The target was the GTPase-activating protein BEM2/IPL2 (BEM2) of Saccharomyces cerevisiae.

Target sequence: VPLEDVCERENTLIPTIVVKLLEEIELRGLDEVGLYRIPGSIGSINALKNAFDEEGATDNSFTLEDDRWFEVNAIAGCFKMYLRELPDSLFSHAMVNDFTDLAIKYKAHAMVNEEYKRMMNELLQKLPTCYYQTLKRIVFHLNKVHQHVVNNKMDASNLAIVFSMSFINQEDLANSMGSRLGAVQTILQDFIKNPNDYF

Starting antibody Fv, numbered sequentially along each chain: VH: EVQLVQSGAEVKKPGATVKISCKVSGYTFTDYYIHWVQQAPGKGLEWMGWINPDSGDTYYNQKFKDKATITADKSTDTAYMELSSLRSEDTAVYFCARGYYEDWFDPWGQGTLVTVSS VL: DIQMTQSPSSVSASVGDRVTITCKASQEIRSYVAWYQQKPGKAPKLLIYAASSLQSGVPSRFSGSGSGTDFTLTISSLQPEDFATYYCQQYYSYTFGGGTKVEIK

Folding the sequences together gives this model.
């Protein structure tokens, strides 16, 4: 289901599933060694995903306060799976080349940091509201995970790698010969380290 | 052209250690993981682990966690895998491969045959 | 662990034949499947990723299908250079099928 359709149906700026999953990870998972990197049990991930889909596991009645959802890595895996399976990535198909072209220029030393940040902020303002607000929530979440790196061993580089496939469609990636993947990583690392510069 | 070039074949005795190198070119080394895969003679493929070359962080298949040590050197764009306490069942071709997190492998190195015999 | 059960273990076929290879995952893995071709003494070569997406430079006679637990690689008209061993892989946690050797009849 497209992100905008979920937010419209729920009358929210961020999908309820995203909020519930991230809140639970922030509650009991921030110090989990290898959070987001170590795969959760795929059986548990599928069960949680199906519970959200089948039980009306929307904002009303569903809770992660259940012994079935004890495994933090399964909650984290469910979140990654949700993002990766969105019909349109969080940078959107329409804008992903704009985002990544900017980062490619920056990586090639073709612009200074101040100009890069200004232009990146301009692109972010062009995103549909639900994309922007969902991206903002995720970036601040990942910044919290990064702040716990001493315990969880997940620095910004690892987090950027884990989440980059959530920000570029596989079709766009295949056409880029790999250069856009490195651009997405650069964008995400900067967002995770410096969220207040952009959001 | 993206290339992964591995070190040459090794013949070792039981109990020895071997270190296989995988030098990459044609892309930015720190943008992708390097994975290692074992192929025993006449057998299929078995994933051993990966490294993030940027951070040095690793993740291993539990079967190999006490056998293999994966490292990377950013200054030479080279990943390494060390196999310790070699036994005859460690005789295999070992591949490095470029991959990403939860992604397929492309391309692969040419493979390194390690033969362990008394 | 997610087991990938690949069948058949071997196929005898002639040039021009349609060849079908299947993989079954022990658990739902959505479309996290790749297919590789390996010739003797060579590294595996990626053919298909995301269950059905054809890698650049791979001939269109190769196709992949399936999602969930059941996956198929099809060679629509076998060519002499296609005699090789084929492997499926799930890449959520990286396990391979046992391989299918395609041999000349």
């Amino acid at each position: 289901v497209p992100l905008e359709d979920v937010c419209e149906r729920e009358n929210t700026l961020i999908p309820t599933i995203v909020v519930k999953l991230l809140e639970e990870i922030e509650l009991r998972g921030l110090d989990e060694v290898g959070l987001y990197r170590i795969p959760g049990s795929i059986g548990s991930i599928n069960a949680l995903k199906n519970a959200f889909d089948e039980e009306g596991a929307t904002d009303n009645s569903f809770t992660l306060e259940d012994d079935r959802w004890f495994e933090v890595n399964a909650i984290a895996g469910c979140f990654k799976m949700y993002l990766r399976e969105l019909p349109d990535s969080l940078f959107s198909h329409a804008m992903v080349n704009d985002f990544t072209d900017l980062a490619i220029k920056y990586k090639a030393h073709a612009m200074v940091n101040e100009e890069y940040k200004r232009m990146m902020n301009e692109l972010l303002q062009k995103l549909p509201t639900c994309y922007y607000q969902t991206l903002k929530r995720i970036v601040f979440h990942l910044n919290k995970v990064h702040q716990h790196v001493v315990n969880n061993k997940m620095d910004a580089s690892n987090l950027a790698i884990v989440f980059s496939m959530s920000f570029i469609n596989q079709e766009d990636l295949a056409n880029s010969m790999g250069s856009r993947l490195g651009a997405v990583q650069t964008i995400l690392q900067d967002f995770i380290k410096n969220p207040n510069d952009y959001f | 052209e993206v290339q992964l070039v591995q070190s040459g074949a090794e013949v070792k005795k039981p109990g020895a250690t071997v270190k296989i190198s995988c030098k990459v070119s044609g892309y930015t080394f720190t943008d992708y993981y390097i994975h290692w895969v074992q192929q025993a003679p006449g057998k299929g493929l078995e994933w051993m682990g990966w490294i993030n070359p940027d951070s040095g962080d690793t993740y291993y298949n539990q079967k190999f966690k006490d056998k293999a040590t994966i490292t990377a050197d950013k200054s030479t764009d080279t990943a390494y895998m060390e196999l310790s306490s070699l036994r005859s069942e460690d005789t295999a071709v070992y591949f490095c491969a470029r991959g990403y997190y939860e992604d397929w492998f492309d391309p692969w190195g040419q493979g390194t045959l390690v033969t362990v015999s008394s | 662990d997610i087991q990938m059960t690949q069948s058949p273990s071997s196929v005898s076929a002639s040039v021009g034949d349609r060849v079908t290879i299947t993989c079954k995952a022990s658990q739902e893995i959505r479309s996290y499947v790749a297919w590789y071709q390996q010739k003797p003494g060579k590294a595996p070569k990626l053919l298909i990723y995301a269950a059905s997406s054809l890698q650049s430079g791979v001939p269109s006679r190769f196709s992949g299908s399936g999602s969930g637990t059941d996956f198929t690689l099809t060679i629509s008209s076998l060519q002499p250079e296609d005699f090789a061993t084929y492997y499926c892989q799930q890449y959520y946690s990286y396990t391979f099928g046992g391989g299918t050797k395609v041999e000349i009849k």

All structures and binding outcomes here were computational estimates, and none was measured.

## Mutant 1

VH Asp31 to Glu with VL Glu28 to Asp ranked better and became the baseline. The longer VH side chain reached a salt bridge with target Lys107 and lay against Gly182 and Gln185, while its backbone still hydrogen-bonded to Gln185. VL Asp28 kept the same contacts with target Asn46. The salt bridge may have helped, but the mutations were not separated.

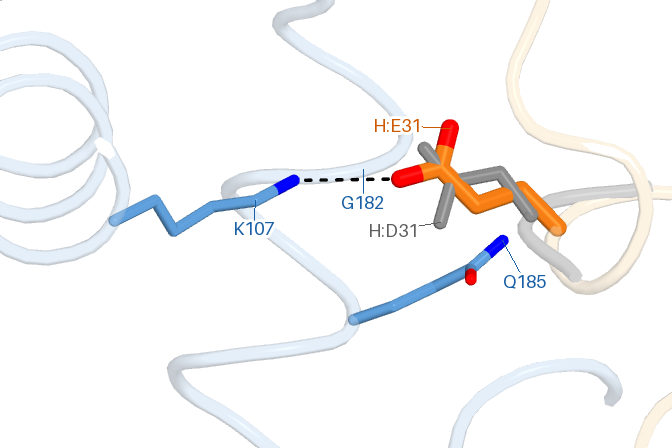
VH Asp31 to Glu beside target Lys107, Gly182 and Gln185, with the old side chain gray, the new one orange and the target's residues blue. These views use one predicted model apiece and draw its polar contacts as dashes; the text follows the consensus of the predictions, so the two can differ.

## Mutant 2

VH Glu31 to Asp with VL Ser93 to Thr ranked about the same, so the baseline stayed. VH Asp31 lost the salt bridge, and VL position 93 made no lasting contact either way. Elsewhere, contacts with target Gly43, Met81 and Gly178 appeared as some with Arg37, Ser157 and Asn158 disappeared, perhaps an even trade.

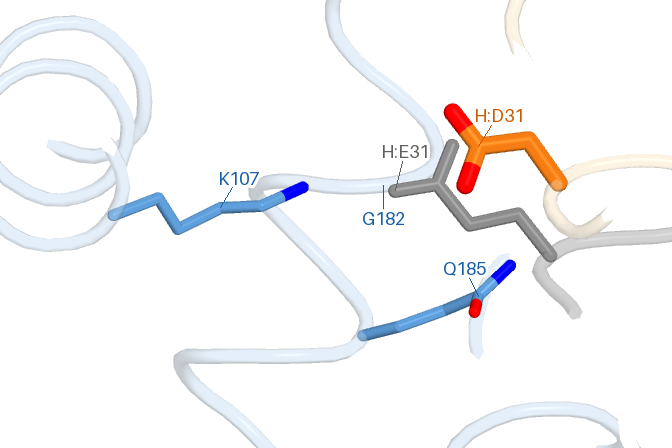
VH Glu31 to Asp beside target Lys107, Gly182 and Gln185.

## Mutant 3

Pairing VH Glu31 to Asp with VH Trp50 to Phe left the ranking essentially unchanged, and neither was kept. VH Asp31 exchanged the salt bridge for a hydrogen bond to the backbone of target Gly182, and the smaller VH Phe50 no longer rested on target Arg37. Neither lost contact seemed essential.

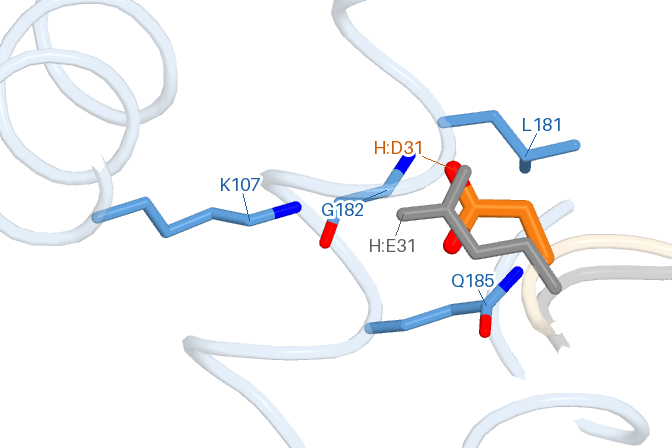
VH Glu31 to Asp with target Lys107, Leu181, Gly182 and Gln185.

## Mutant 4

With VH Glu31 to Asp and VH Tyr101 to Phe, the design was more likely to bind, by the model, and both entered the baseline. Lacking the hydroxyl, VH Phe101 lost hydrogen bonds to target Lys80 and the backbone of Tyr36 and Arg37, but still lay against Arg37, Lys80 and Val162. VH Asp31 again gave up its salt bridge and had brought no gain in earlier pairings, making Phe101 the likelier contributor. Possibly the hydroxyl's bonds did not repay the cost of removing it from water.

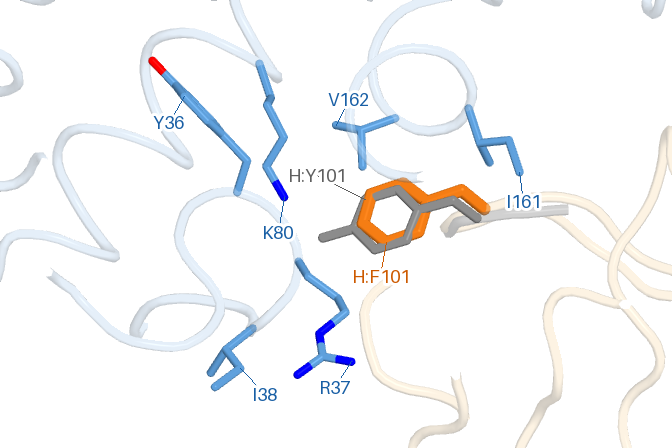
VH Tyr101 to Phe among target Tyr36, Arg37, Lys80 and Val162.

## Mutant 5

VH Asn52 to Asp with VH Phe101 to Tyr ranked roughly level with the baseline and was set aside. VH Asp52 lost the hydrogen bond to target Asn158, while VH Tyr101 recovered its former hydrogen bonds. Any preference for Phe was therefore either modest or masked by the other mutation.

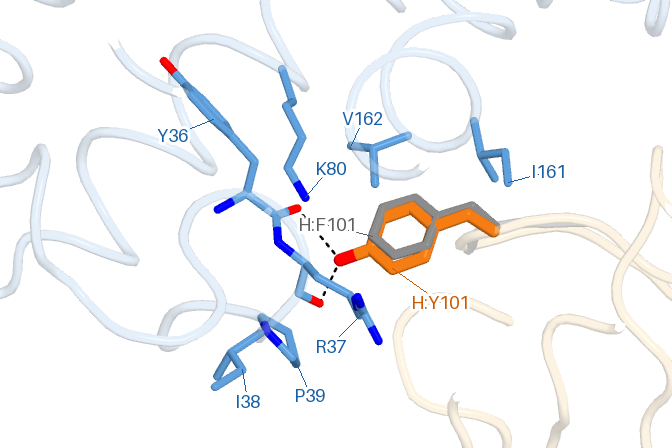
VH Phe101 to Tyr among target Tyr36, Arg37, Lys80 and Val162.

## Mutant 6

VH Phe101 to Tyr with VL Tyr91 to Phe ranked far worse and was dropped. The model could not place the antibody reliably, so no new contacts could be read. VL Tyr91 had only grazed target Arg84, and the old contacts did not explain so large a fall.

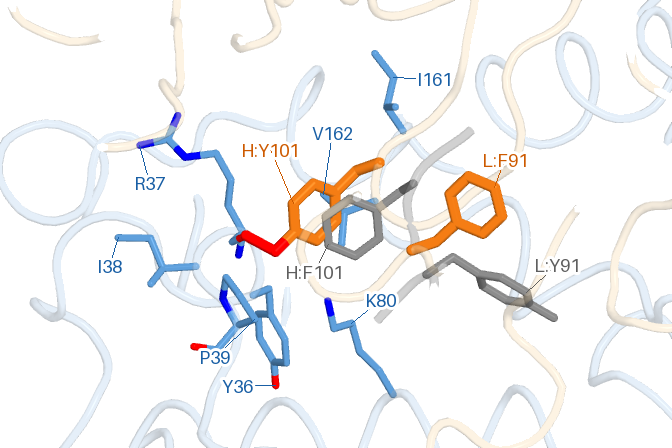
VH Phe101 to Tyr and VL Tyr91 to Phe, with target Tyr36, Arg37, Lys80 and Val162.

## Mutant 7

On its own, VH Trp104 to Gln made the design far less likely to bind, by the model, and the baseline stood. The tryptophan had leaned on target Gln170, and without it the predicted arrangement became uncertain. Its broad ring may also have braced the CDR-H3 loop in a way that flexible, polar glutamine could not.

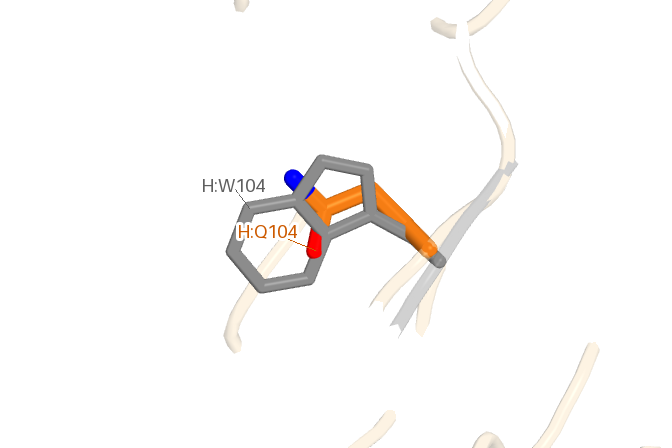
VH Trp104 to Gln, with the old binder overlaid on the new pose and no target residue near enough to draw.

## Mutant 8

VH Gly99 to Ser with VH Phe101 to Tyr ranked far worse and was discarded. No dependable complex emerged. VH Gly99 had made no consistent target contact, but glycine allows tight spaces and unusual backbone angles. Since VH Tyr101 had been tolerated before, serine may have disturbed the loop's shape.

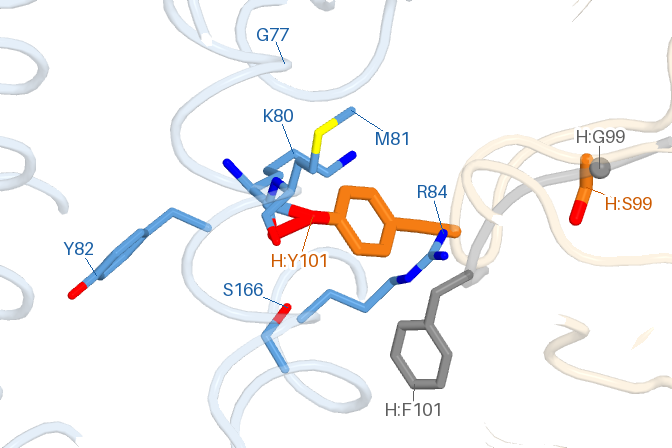
VH Gly99 to Ser and Phe101 to Tyr near target Lys80, Met81 and Arg84, with the old binder overlaid on the new pose.

## Mutant 9

The single mutation VH Tyr100 to Leu ranked better and joined the baseline. Tyrosine had touched target Ile161, Ser164, Met165 and Leu181, with hydrogen bonds to Gln185 and the Ile161 backbone. Leucine kept only the packing against Met165 and Leu181. A smaller, nonpolar side chain apparently suited this largely hydrophobic patch, despite making fewer contacts.

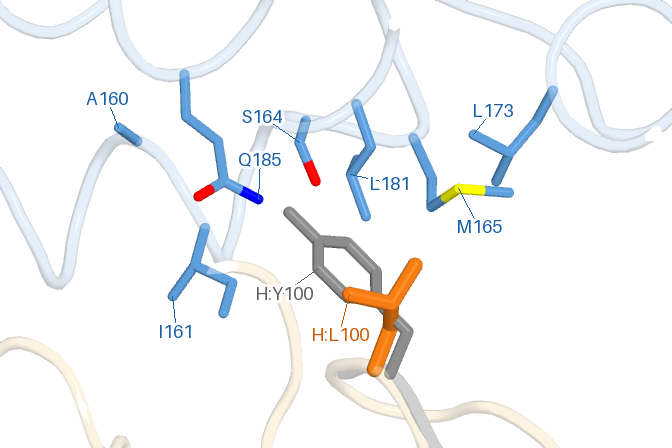
VH Tyr100 to Leu among target Ile161, Ser164, Met165, Leu181 and Gln185.

## Mutant 10

Together, VH Leu100 to Tyr, VH Phe101 to Tyr and VL Arg30 to Lys ranked far worse, and none was kept. The antibody's placement was unreliable. VL Arg30 had hydrogen-bonded to target Asn46, lain against Met81 and formed a salt bridge with Glu85. Lysine keeps the charge but may not span those partners as arginine's branched tip does, though the two reversions could have shared the blame.

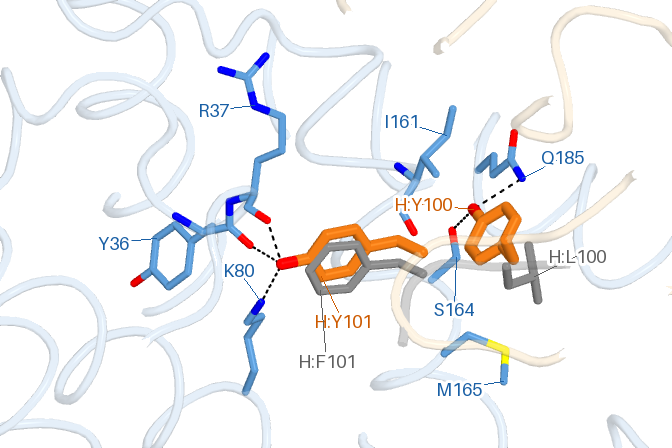
VH Leu100 to Tyr and Phe101 to Tyr, with target Arg37, Lys80, Ile161 and Met165.

## Mutant 11

VH Ser55 to Tyr, VH Leu100 to Tyr and VH Phe101 to Tyr left the design less likely to bind, by the model, so the baseline held. VH Tyr55 settled against target Asp155, which serine had only brushed, and the restored tyrosines regained their hydrogen bonds. However, VH Asp57 lost its hold on target Asn158, and VH Asp31 its bond to the target Gly182 backbone. These losses or the reversions may have outweighed the added packing.

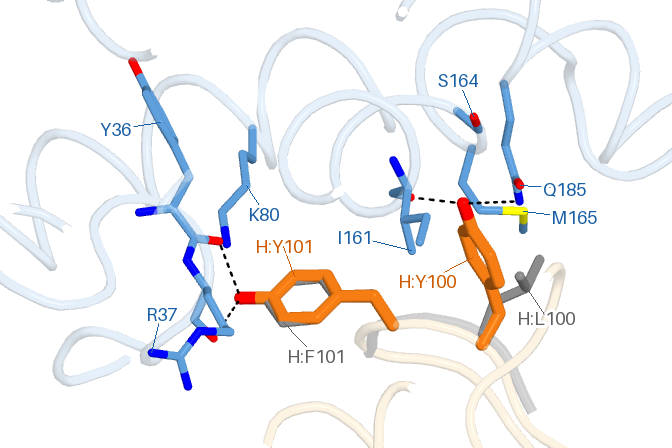
VH Leu100 to Tyr and Phe101 to Tyr, with target Tyr36, Arg37, Ile161 and Gln185.

## Mutant 12

Combining VH Leu100 to Tyr, VH Phe101 to Tyr and VH Asp103 to Asn gave a near tie, leaving the baseline in place. VH Asn103 rested on target Met165 instead of forming a salt bridge with Arg84. The tyrosines' hydrogen bonds returned and the losses at target Asn158 and Gly182 recurred, but new packing appeared on Arg84, Leu173 and Gly178. Asparagine may have offset a cost of the reversions.

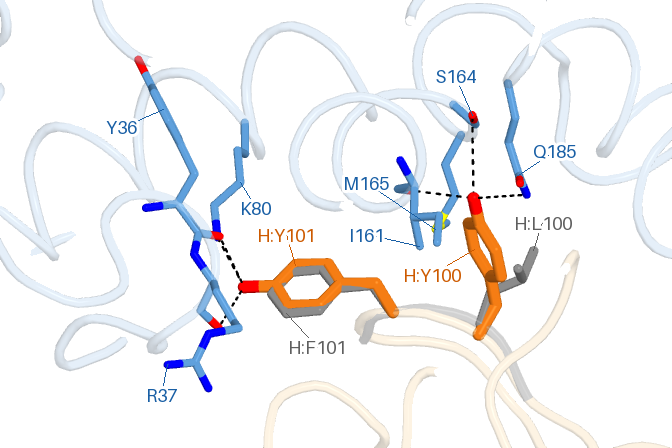
VH Leu100 to Tyr and Phe101 to Tyr, with target Arg37, Lys80, Ser164 and Met165.

## Mutant 13

VH Asp103 to Asn alone ranked better and was carried into the baseline. A neutral hydrogen bond replaced the salt bridge with target Arg84, and VH Asp57 lost its packing against target Asn158. Next to the acidic VH Glu102, an amide may have been cheaper to bury than a second negative charge.

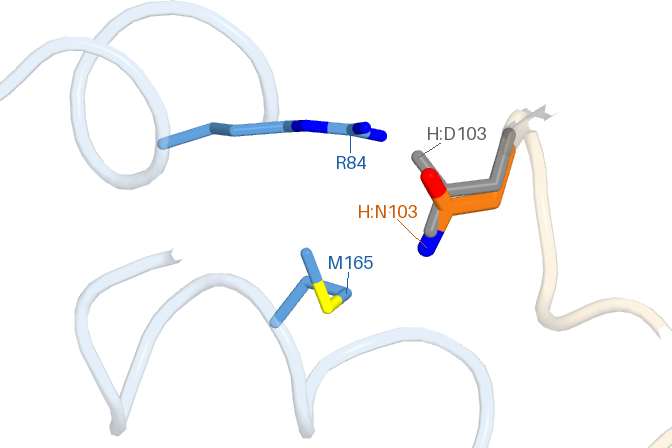
VH Asp103 to Asn beside target Arg84 and Met165.

## Mutant 14

VH Phe101 to Tyr, VL Asp28 to Thr and VL Tyr49 to Leu ranked far worse and were not adopted. The model found no trustworthy docking. VL Asp28 had contacted target Asn46, and the framework residue VL Tyr49 had covered target Gln170 and Ala174. Losing that ring was a plausible cause, but it was not tested alone.

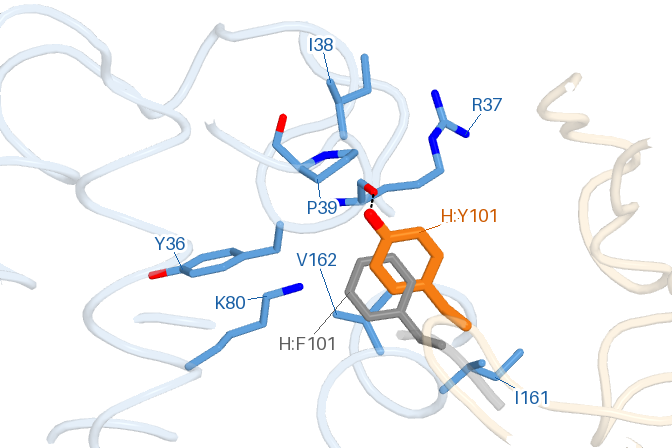
VH Phe101 to Tyr among target Tyr36, Arg37, Lys80 and Val162.

## Overall best design

Mutant 13 ranked far better than the start and had a confidently predicted interface. It carried VH Tyr100 to Leu, VH Tyr101 to Phe, VH Asp103 to Asn and VL Glu28 to Asp, with VH position 31 back at Asp.

Final sequence: VH: EVQLVQSGAEVKKPGATVKISCKVSGYTFTDYYIHWVQQAPGKGLEWMGWINPDSGDTYYNQKFKDKATITADKSTDTAYMELSSLRSEDTAVYFCARGLFENWFDPWGQGTLVTVSS VL: DIQMTQSPSSVSASVGDRVTITCKASQDIRSYVAWYQQKPGKAPKLLIYAASSLQSGVPSRFSGSGSGTDFTLTISSLQPEDFATYYCQQYYSYTFGGGTKVEIK

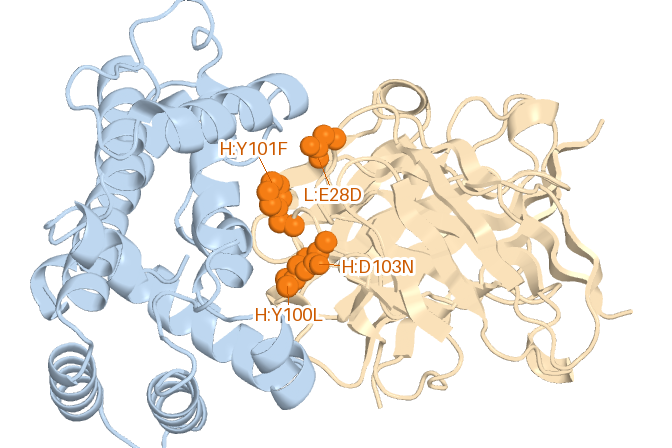
The final complex, with the target pale blue, the binder pale orange and side chains that differ from the start as orange spheres.

## What the predictions favored

The predictions favored a CDR-H3 with nonpolar side chains at its center: VH Leu100 against target Ile161, Met165 and Leu181, and, less certainly, VH Phe101 against target Arg37, Lys80 and Val162. Beside them, neutral VH Asn103 was preferred at target Arg84, and bulky VH Trp104 at target Gln170.

Around this core, the best design paired VH Glu102 with target Lys80, VH Asp57 with target Arg37 and VL Arg30 with target Glu85, while aromatic VL Tyr92 covered target Pro39, Ile42 and Ile45. Of these, only VL Arg30 was ever mutated.

The clearest mutation to avoid was VH Trp104 to Gln. Replacing VH Gly99, VL Arg30, VL Tyr49 or VL Tyr91 also looked risky, as did VH Ser55 to Tyr to a lesser degree, although each came with other mutations. Extra hydrogen bonds and salt bridges did not reliably improve predicted binding to this surface.